Mutating a nanobody against a DUF4240 protein

The starting design is a nanobody (VHH) of 115 residues, and it has no well-defined position on its target, a DUF4240 domain-containing protein from Bacteroidota.

Target sequence, possibly a single domain: MKWYAVRRLVRDRFGKRPDLNAILYLIGINELGMIKDSFEKEEKEDLMHIAICRLFSQDGYFEYQGRDDEGWPHYTTIKPFPKSNLKEQEELIKKRVVQYFEDERLIGE

Starting nanobody: QVQLVESGGGLVQAGGSLRLSCAASGFTGDFFRMAWYRQAPGKEREWVAAILVALGETKYADSVKGRFTISRDNAKNTVYLQMNSLKPEDTAVYYCYVRRGRDYWGQGTQVTVSA

The predicted pose of the binder on its target:
Amino acid sequence: MKWYAVRRLVRDRFGKRPDLNAILYLIGINELGMIKDSFEKEEKEDLMHIAICRLFSQDGYFEYQGRDDEGWPHYTTIKPFPKSNLKEQEELIKKRVVQYFEDERLIGE
Amino acid sequence: QVQLVESGGGLVQAGGSLRLSCAASGFTGDFFRMAWYRQAPGKEREWVAAILVALGETKYADSVKGRFTISRDNAKNTVYLQMNSLKPEDTAVYYCYVRRGRDYWGQGTQVTVSA
Repeated sequence: MKWYAVRRLVRDRFGKRPDLNAILYLIGINELGMIKDSFEKEEKEDLMHIAICRLFSQDGYFEYQGRDDEGWPHYTTIKPFPKSNLKEQEELIKKRVVQYFEDERLIGE
Repeated sequence: QVQLVESGGGLVQAGGSLRLSCAASGFTGDFFRMAWYRQAPGKEREWVAAILVALGETKYADSVKGRFTISRDNAKNTVYLQMNSLKPEDTAVYYCYVRRGRDYWGQGTQVTVSA
């Protein structure tokens, strides 16, 4: 339900209906805060890594360590991310994405 | 003062196994991505395997799928490449690669697979 509100918001803002990876990429861009025309493939993967760390830091999986000299946020793993089937992992990520958009006041509670 | 040190290379007969290690120092916090590349004489450096650190996802080049396994030890900032069923065409210098805002490369370790 709220997941589709997130997808609709992103579609309306950027013109395409996003998959989960696209939304993670956008969360990573928001956390980086850097204005840039485009990112290399490796940088997009870095941004998705940052997004996952941000989303699950509140659960104690990752701890924020600050930004490096180039402005990139870094995390340390506190406990291993749970091994689950891909469907369960995806649903957990979607719930945290919804929470992120609510916390940032981009969608209604 | 970032430093990557590979080890575990050597000479092995076809069908044999080797385990490469890469110890990283001079970093604080997790890497974003860790990988192995290789370069055979007269060829371009090619990607072999990667691990995406946050979720632990592993990826492999088609030429090594089912034979090689990448893993990492979170506690030691160390990445491994377990190489099984080695073939002469796996002969190369193997390079550790990590990404943390920029690219870092090790000096390489020689792997030679004899017929």

Nothing here is measured: the structures and the effects on binding all come from computer prediction. Residues are numbered sequentially along each chain, without an antibody numbering scheme. Every mutation is in the binder, and each variant is made from and compared with the reference, the best design so far.

1. Problem: Ala54 lies in CDR2 and has no known partner yet. If you try A54I, what do you expect for binding? Solution: A predicted decline. The larger hydrophobic side chain leaves the placement uncertain, so no contact explains the result.

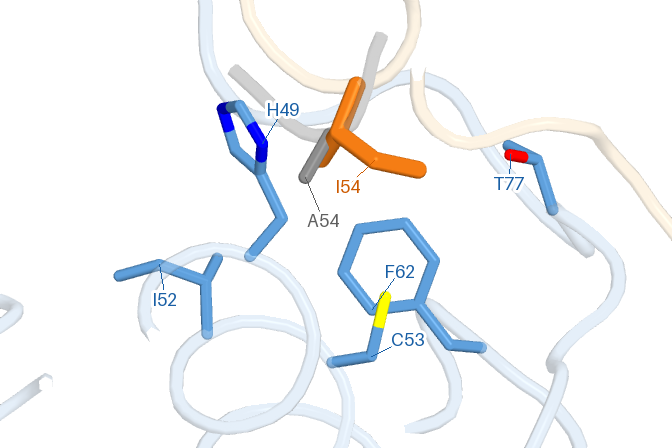
A54I with target His49, Ile52, Cys53, Phe62 and Thr77; close-ups show the old side chain in gray, the new in orange and target residues in blue. Throughout, dashed lines are the polar contacts of just the one model drawn; a bond that most other predictions lack is treated as absent in the text.

2. Problem: Asp30 is in CDR1, its contacts likewise unknown. Is the D30S variant going to bind worse? Solution: Yes, the prediction is worse. Serine removes a negative charge, but the binder remains unsettled and the cause cannot be traced.

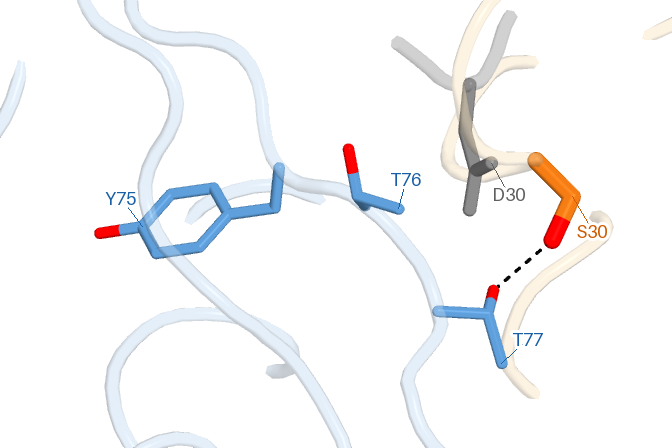
D30S with target Tyr75, Thr76 and Thr77.

3. Problem: G29M adds a long side chain to CDR1, where Gly29 has no established contact. Would it bind less well than the reference? Solution: Yes, less well in the model. No reliable placement emerges, though losing glycine may restrict the loop's shapes.

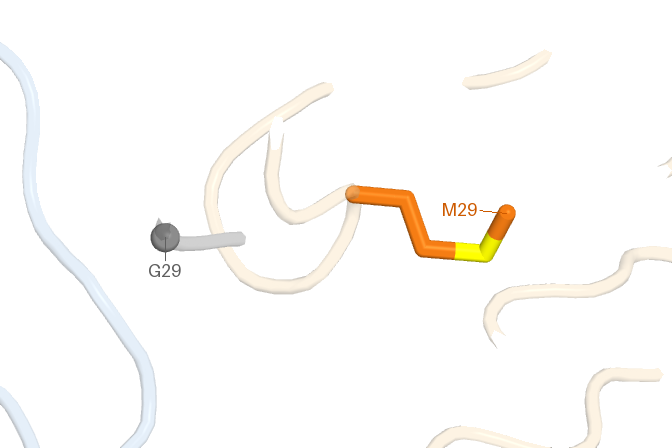
G29M, with the old binder overlaid on the new pose and no target residue near enough to draw.

4. Problem: Gly101 and Arg102, in CDR3, have no assignable partners. Does G101E+R102S affect binding? Solution: It seems to: predicted binding weakens. The loop becomes more negative, but the placement stays doubtful and the two effects cannot be separated.

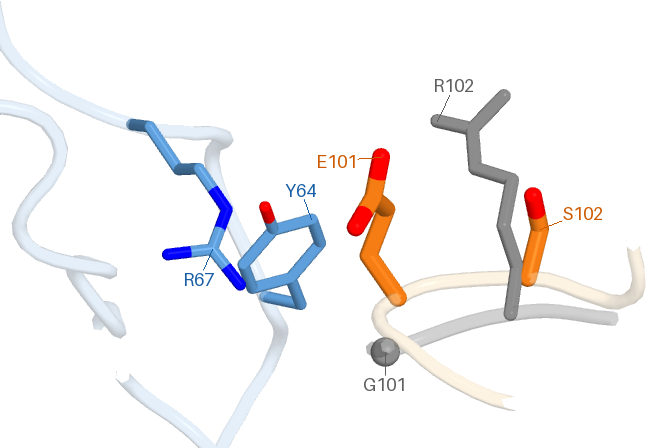
G101E+R102S with target Tyr64 and Arg67, the old binder overlaid on the new pose.

5. Problem: F32Y adds a hydroxyl to Phe32, a CDR1 residue whose surroundings on the target are unknown. Is binding enhanced? Solution: Yes, enhanced in the prediction, and the binder now takes a definite position. Tyr32 rests against target Asp46, His49, Ile50, Trp72 and His74, and hydrogen-bonds to the backbone of Pro73. The ring probably fills this site between helix and strand while the hydroxyl anchors it. This variant becomes the reference.

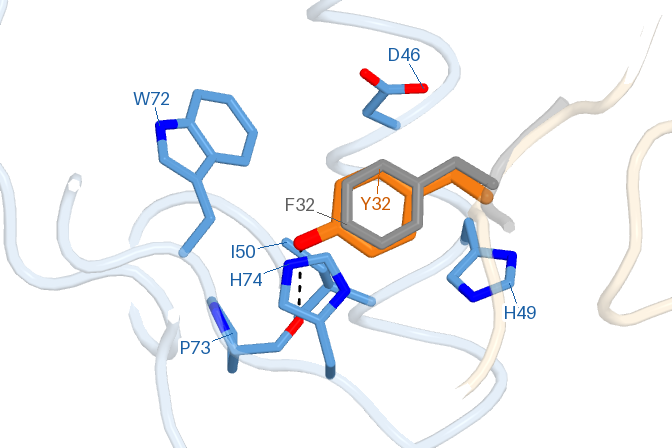
F32Y with target Asp46, His49, Ile50, Trp72, Pro73 and His74.

6. Problem: Arg102 in CDR3 makes no lasting contact with the target. What would you anticipate from R102H? Solution: Essentially no change in predicted binding. His102 only grazes target Glu70, so little appears to be gained or lost. The reference keeps its arginine.

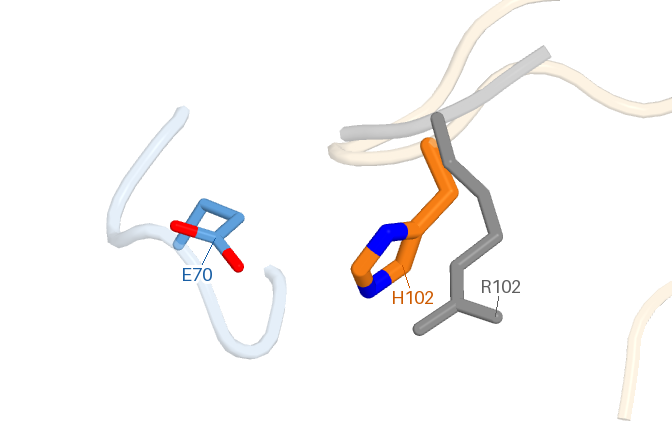
R102H with target Glu70.

7. Problem: Leu55 in CDR2 lies against target Ile52, Phe81 and Gln89. Will L55I bind worse? Solution: Yes, far worse by prediction, and the binder loses its defined position. Isoleucine is just as hydrophobic but branches closer to the backbone, which suggests that this patch needs leucine's shape.

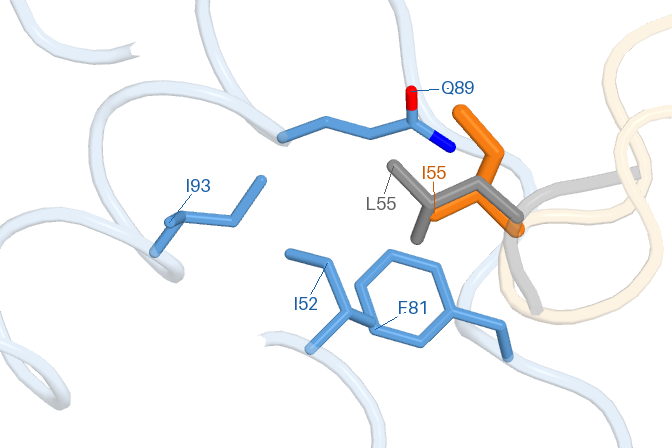
L55I with target Ile52, Phe81, Gln89 and Ile93.

8. Problem: Gly56 in CDR2 has no steady partner, while Arg100 in CDR3 touches target Asp68 and His74 and hydrogen-bonds to the latter. Would G56D+R100N bind less well than the reference? Solution: No, it is predicted to bind better. Asp56 finds no steady partner here, and Asn100 keeps only the packing on His74. Elsewhere, binder Phe27 meets His74, and binder Arg99 packs against target Glu42 and forms a salt bridge with Asp46. Some contacts go, including the bridge from binder Lys59 to target Glu45. The gain may come from this resettling, but neither mutation can be credited alone. Both are carried forward.

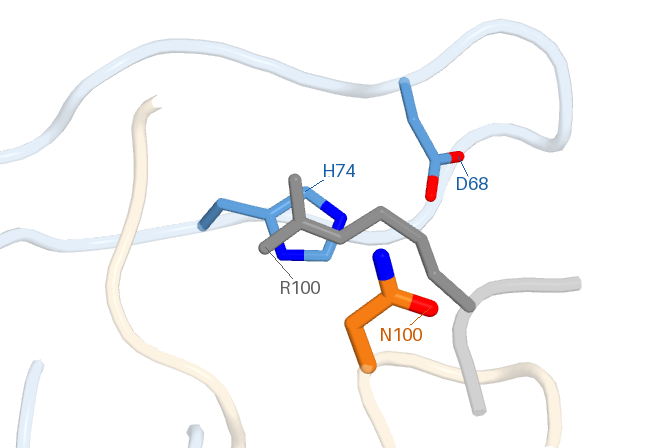
R100N with target Asp68 and His74.

9. Problem: Gly29 now lightly brushes target Tyr75 and Thr76. Does G29R change how the binder binds? Solution: It appears to: modelled binding weakens. Arg29 reaches target His74, but binder Phe27 loses its contact there, and binder Asp30 loses its hydrogen bonds to Tyr75 and Thr77. A side chain here seems to unsettle the neighbouring CDR1 residues.

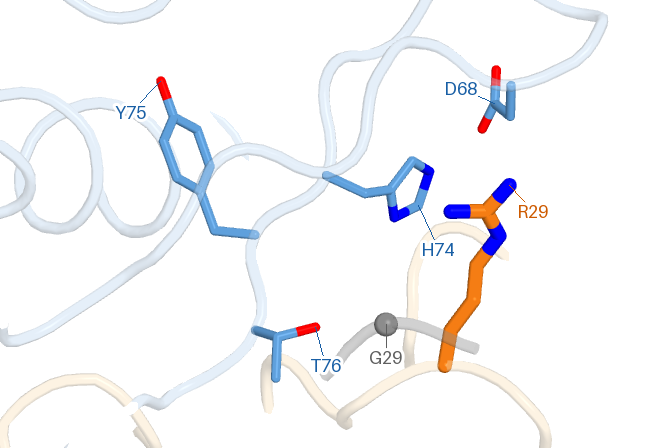
G29R with target Asp68, His74, Tyr75 and Thr76.

10. Problem: Arg33 in CDR1 forms a salt bridge with target Glu45. Is binding enhanced by R33Q? Solution: Yes, the model favors it. Gln33 packs against Glu45 and hydrogen-bonds to Asp46 and the backbone of Glu42, although binder Leu55 loses touch with target Gln89. A neutral amide that fits this acidic helix may be worth more than a charge pair. This is the new reference.

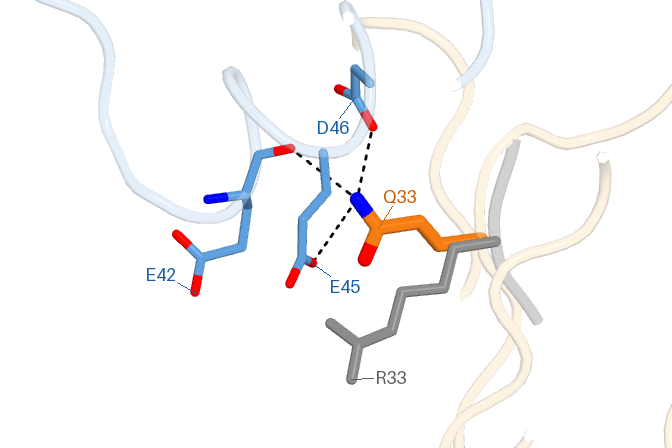
R33Q with target Glu42, Glu45 and Asp46.

11. Problem: Asp103 in CDR3 has no persistent target contact. If you reverse its charge with D103K, what do you expect? Solution: A predicted improvement. Lys103 has no persistent contact either, but binder Tyr37 and Tyr97 now hydrogen-bond to target Glu42, while Gln33 slips off Glu45. The effect is probably indirect, perhaps through reduced repulsion from the acidic surface. The mutation joins the reference.

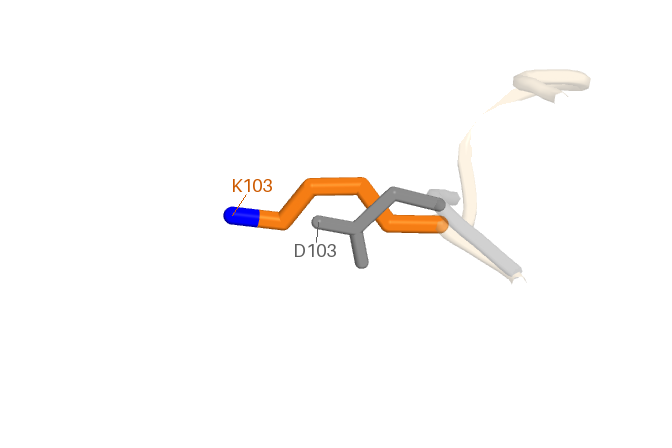
D103K, with no target residue near enough to draw.

12. Problem: Asp30 pairs its backbone with that of target Tyr75, rests on Thr76 and hydrogen-bonds to Thr77. Is D30I going to bind worse? Solution: Yes, worse in the prediction. Ile30 keeps the backbone pairing and packs against target Phe62 and Thr76, but the bonds to Thr77 vanish. Binder Gln33 and Tyr37 also lose their hydrogen bonds, while binder Arg99 and Lys103 form new salt bridges with target Glu45 and Glu42. Since serine also fared worse, aspartate's carboxylate probably matters here.

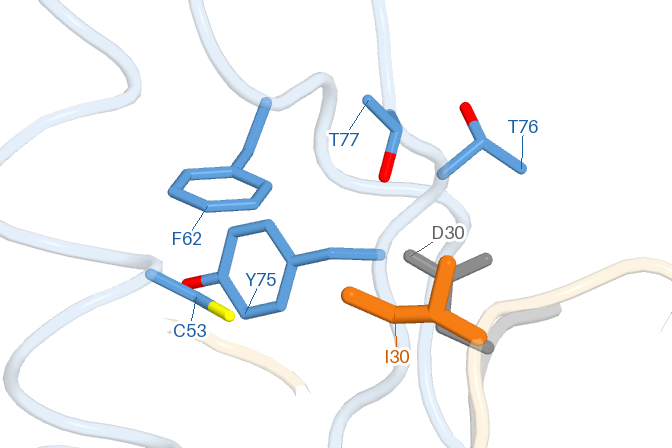
D30I with target Cys53, Phe62, Tyr75, Thr76 and Thr77.

13. Problem: Leu55 sits against target Ile52 and Phe81. Would L55N bind less well than the reference? Solution: Yes, much less well, the model says. Asn55 keeps Phe81 but loses Ile52, and the acidic helix sees the same trade of hydrogen bonds for salt bridges as with D30I. Asparagine branches like leucine but is polar, so together with L55I this suggests that both shape and hydrophobicity count.

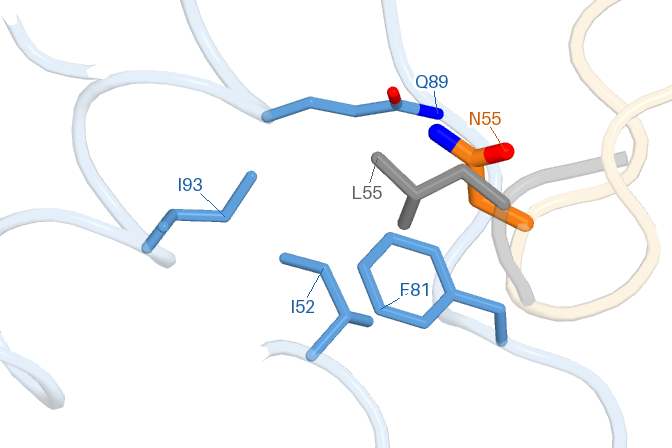
L55N with target Ile52, Phe81, Gln89 and Ile93.

14. Problem: Gln33 hydrogen-bonds to target Glu42 and Asp46, and Gly101 just skims target Trp72. Does Q33N+G101W affect binding? Solution: It seems to: computed binding weakens. Trp101 packs against target Glu43, Glu70 and Trp72 and hydrogen-bonds to Glu70, but Asn33 only brushes Glu45. Binder Tyr37 and Lys59 also lose their links to the helix. The shorter amide may fall short of glutamine's partners, though the bulky tryptophan could equally be responsible.

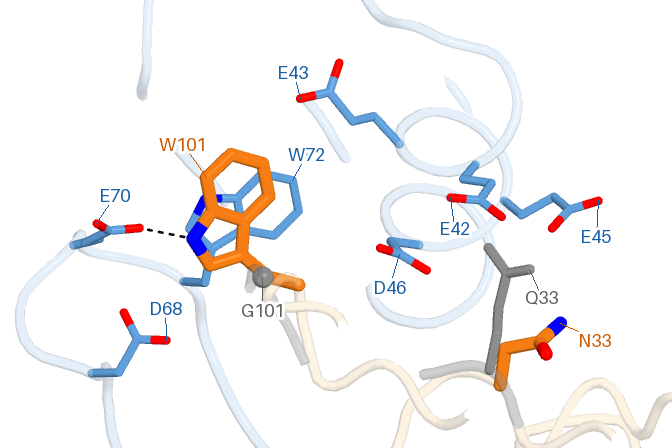
Q33N+G101W with target Glu42, Glu43, Glu45, Asp46, Asp68, Glu70 and Trp72.

15. Problem: Gly29 still makes only glancing contact with target Tyr75 and Thr76. Is binding enhanced by G29S? Solution: No, it is greatly diminished in the prediction. Ser29 merely brushes the strand, binder Phe27 leaves target His74, and Gln33 loses its hydrogen bonds. Methionine, arginine and even small serine all fare worse than glycine, so the loop probably depends on its backbone freedom.

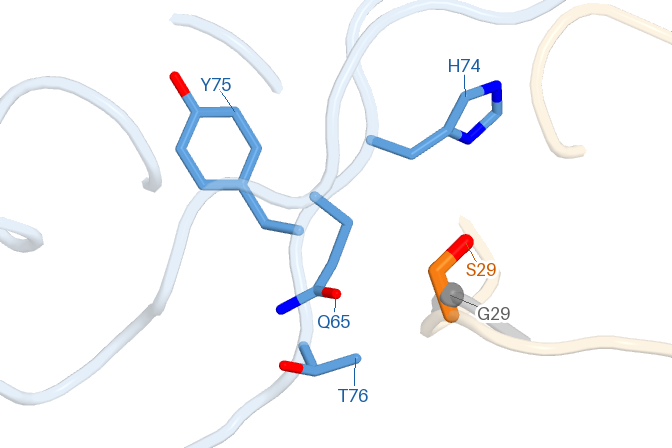
G29S with target Gln65, His74, Tyr75 and Thr76.

16. Problem: In CDR2, Val53 rests on target His49, and Lys59 forms a salt bridge with target Glu45 while lying near the like-charged Lys41. What do you anticipate from V53L+K59N? Solution: A large predicted decline. Neither new residue holds a steady contact, and binder Phe27 and Gln33 lose their partners. New salt bridges from binder Arg99 and Lys103 do not compensate. A poorer fit at His49 or the missing charge could be the cause; the pair cannot tell us which.

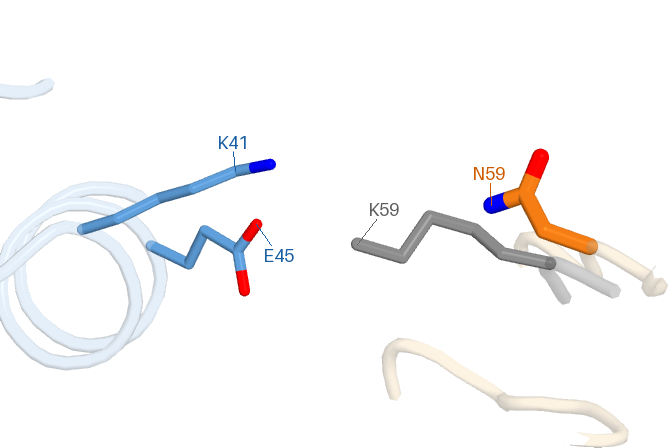
K59N with target Lys41 and Glu45.

17. Problem: Gln33 bonds to target Glu42 and Asp46, and Tyr97 in CDR3 packs against Glu42 and hydrogen-bonds to it. Is Q33D+Y97E going to bind worse? Solution: Yes, it is predicted to be far worse. The binder adopts a different pose, in which neither new residue keeps a target contact. Repulsion between the added carboxylates and the acidic helix is a likely reason, though their shares are unknown.

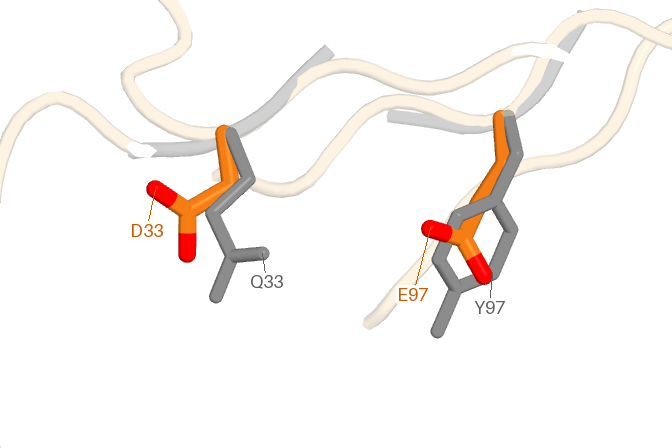
Q33D+Y97E, with the old binder overlaid on the new pose and no target residue near enough to draw.

The best design overall is the variant from Problem 11, carrying F32Y+R33Q+G56D+R100N+D103K. It is predicted to bind far better than the start, with a confidently modelled interface.

Final nanobody: QVQLVESGGGLVQAGGSLRLSCAASGFTGDFYQMAWYRQAPGKEREWVAAILVALDETKYADSVKGRFTISRDNAKNTVYLQMNSLKPEDTAVYYCYVRNGRKYWGQGTQVTVSA

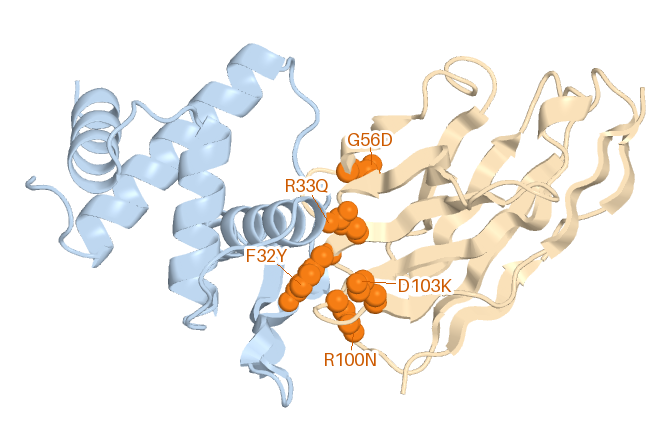
The whole final complex, with the target in pale blue, the binder in pale orange and side chains that differ from the start as orange spheres.

What does this target want from a binder? The predictions favor a tyrosine at binder position 32, lodged between helix and strand and bonded to the backbone of target Pro73. Beside it, they favor glycine at 29 and aspartate at 30, which holds the target strand from Tyr75 to Thr77, while binder Phe27 and Asn100 rest on target His74.

In CDR2, they favor leucine at 55 against target Ile52 and Phe81, with the small binder residues Val53 and Ala54 against target His49. The acidic helix bearing Glu42, Glu45 and Asp46 is best met by hydrogen-bonding and positive side chains: binder Gln33, Tyr37, Tyr97, Arg99 and Lys59, with lysine preferred to aspartate at 103. The final model also has salt bridges from binder Asp56 to target Lys83 and from binder Arg102 to target Asp69 and Glu70, though no variant isolates their value.

The predictions argue against a side chain at binder position 29, a differently branched or polar residue at 55, and added negative charge facing the acidic helix. They also warn against trusting new salt bridges when these come at the cost of the hydrogen bonds from binder Gln33.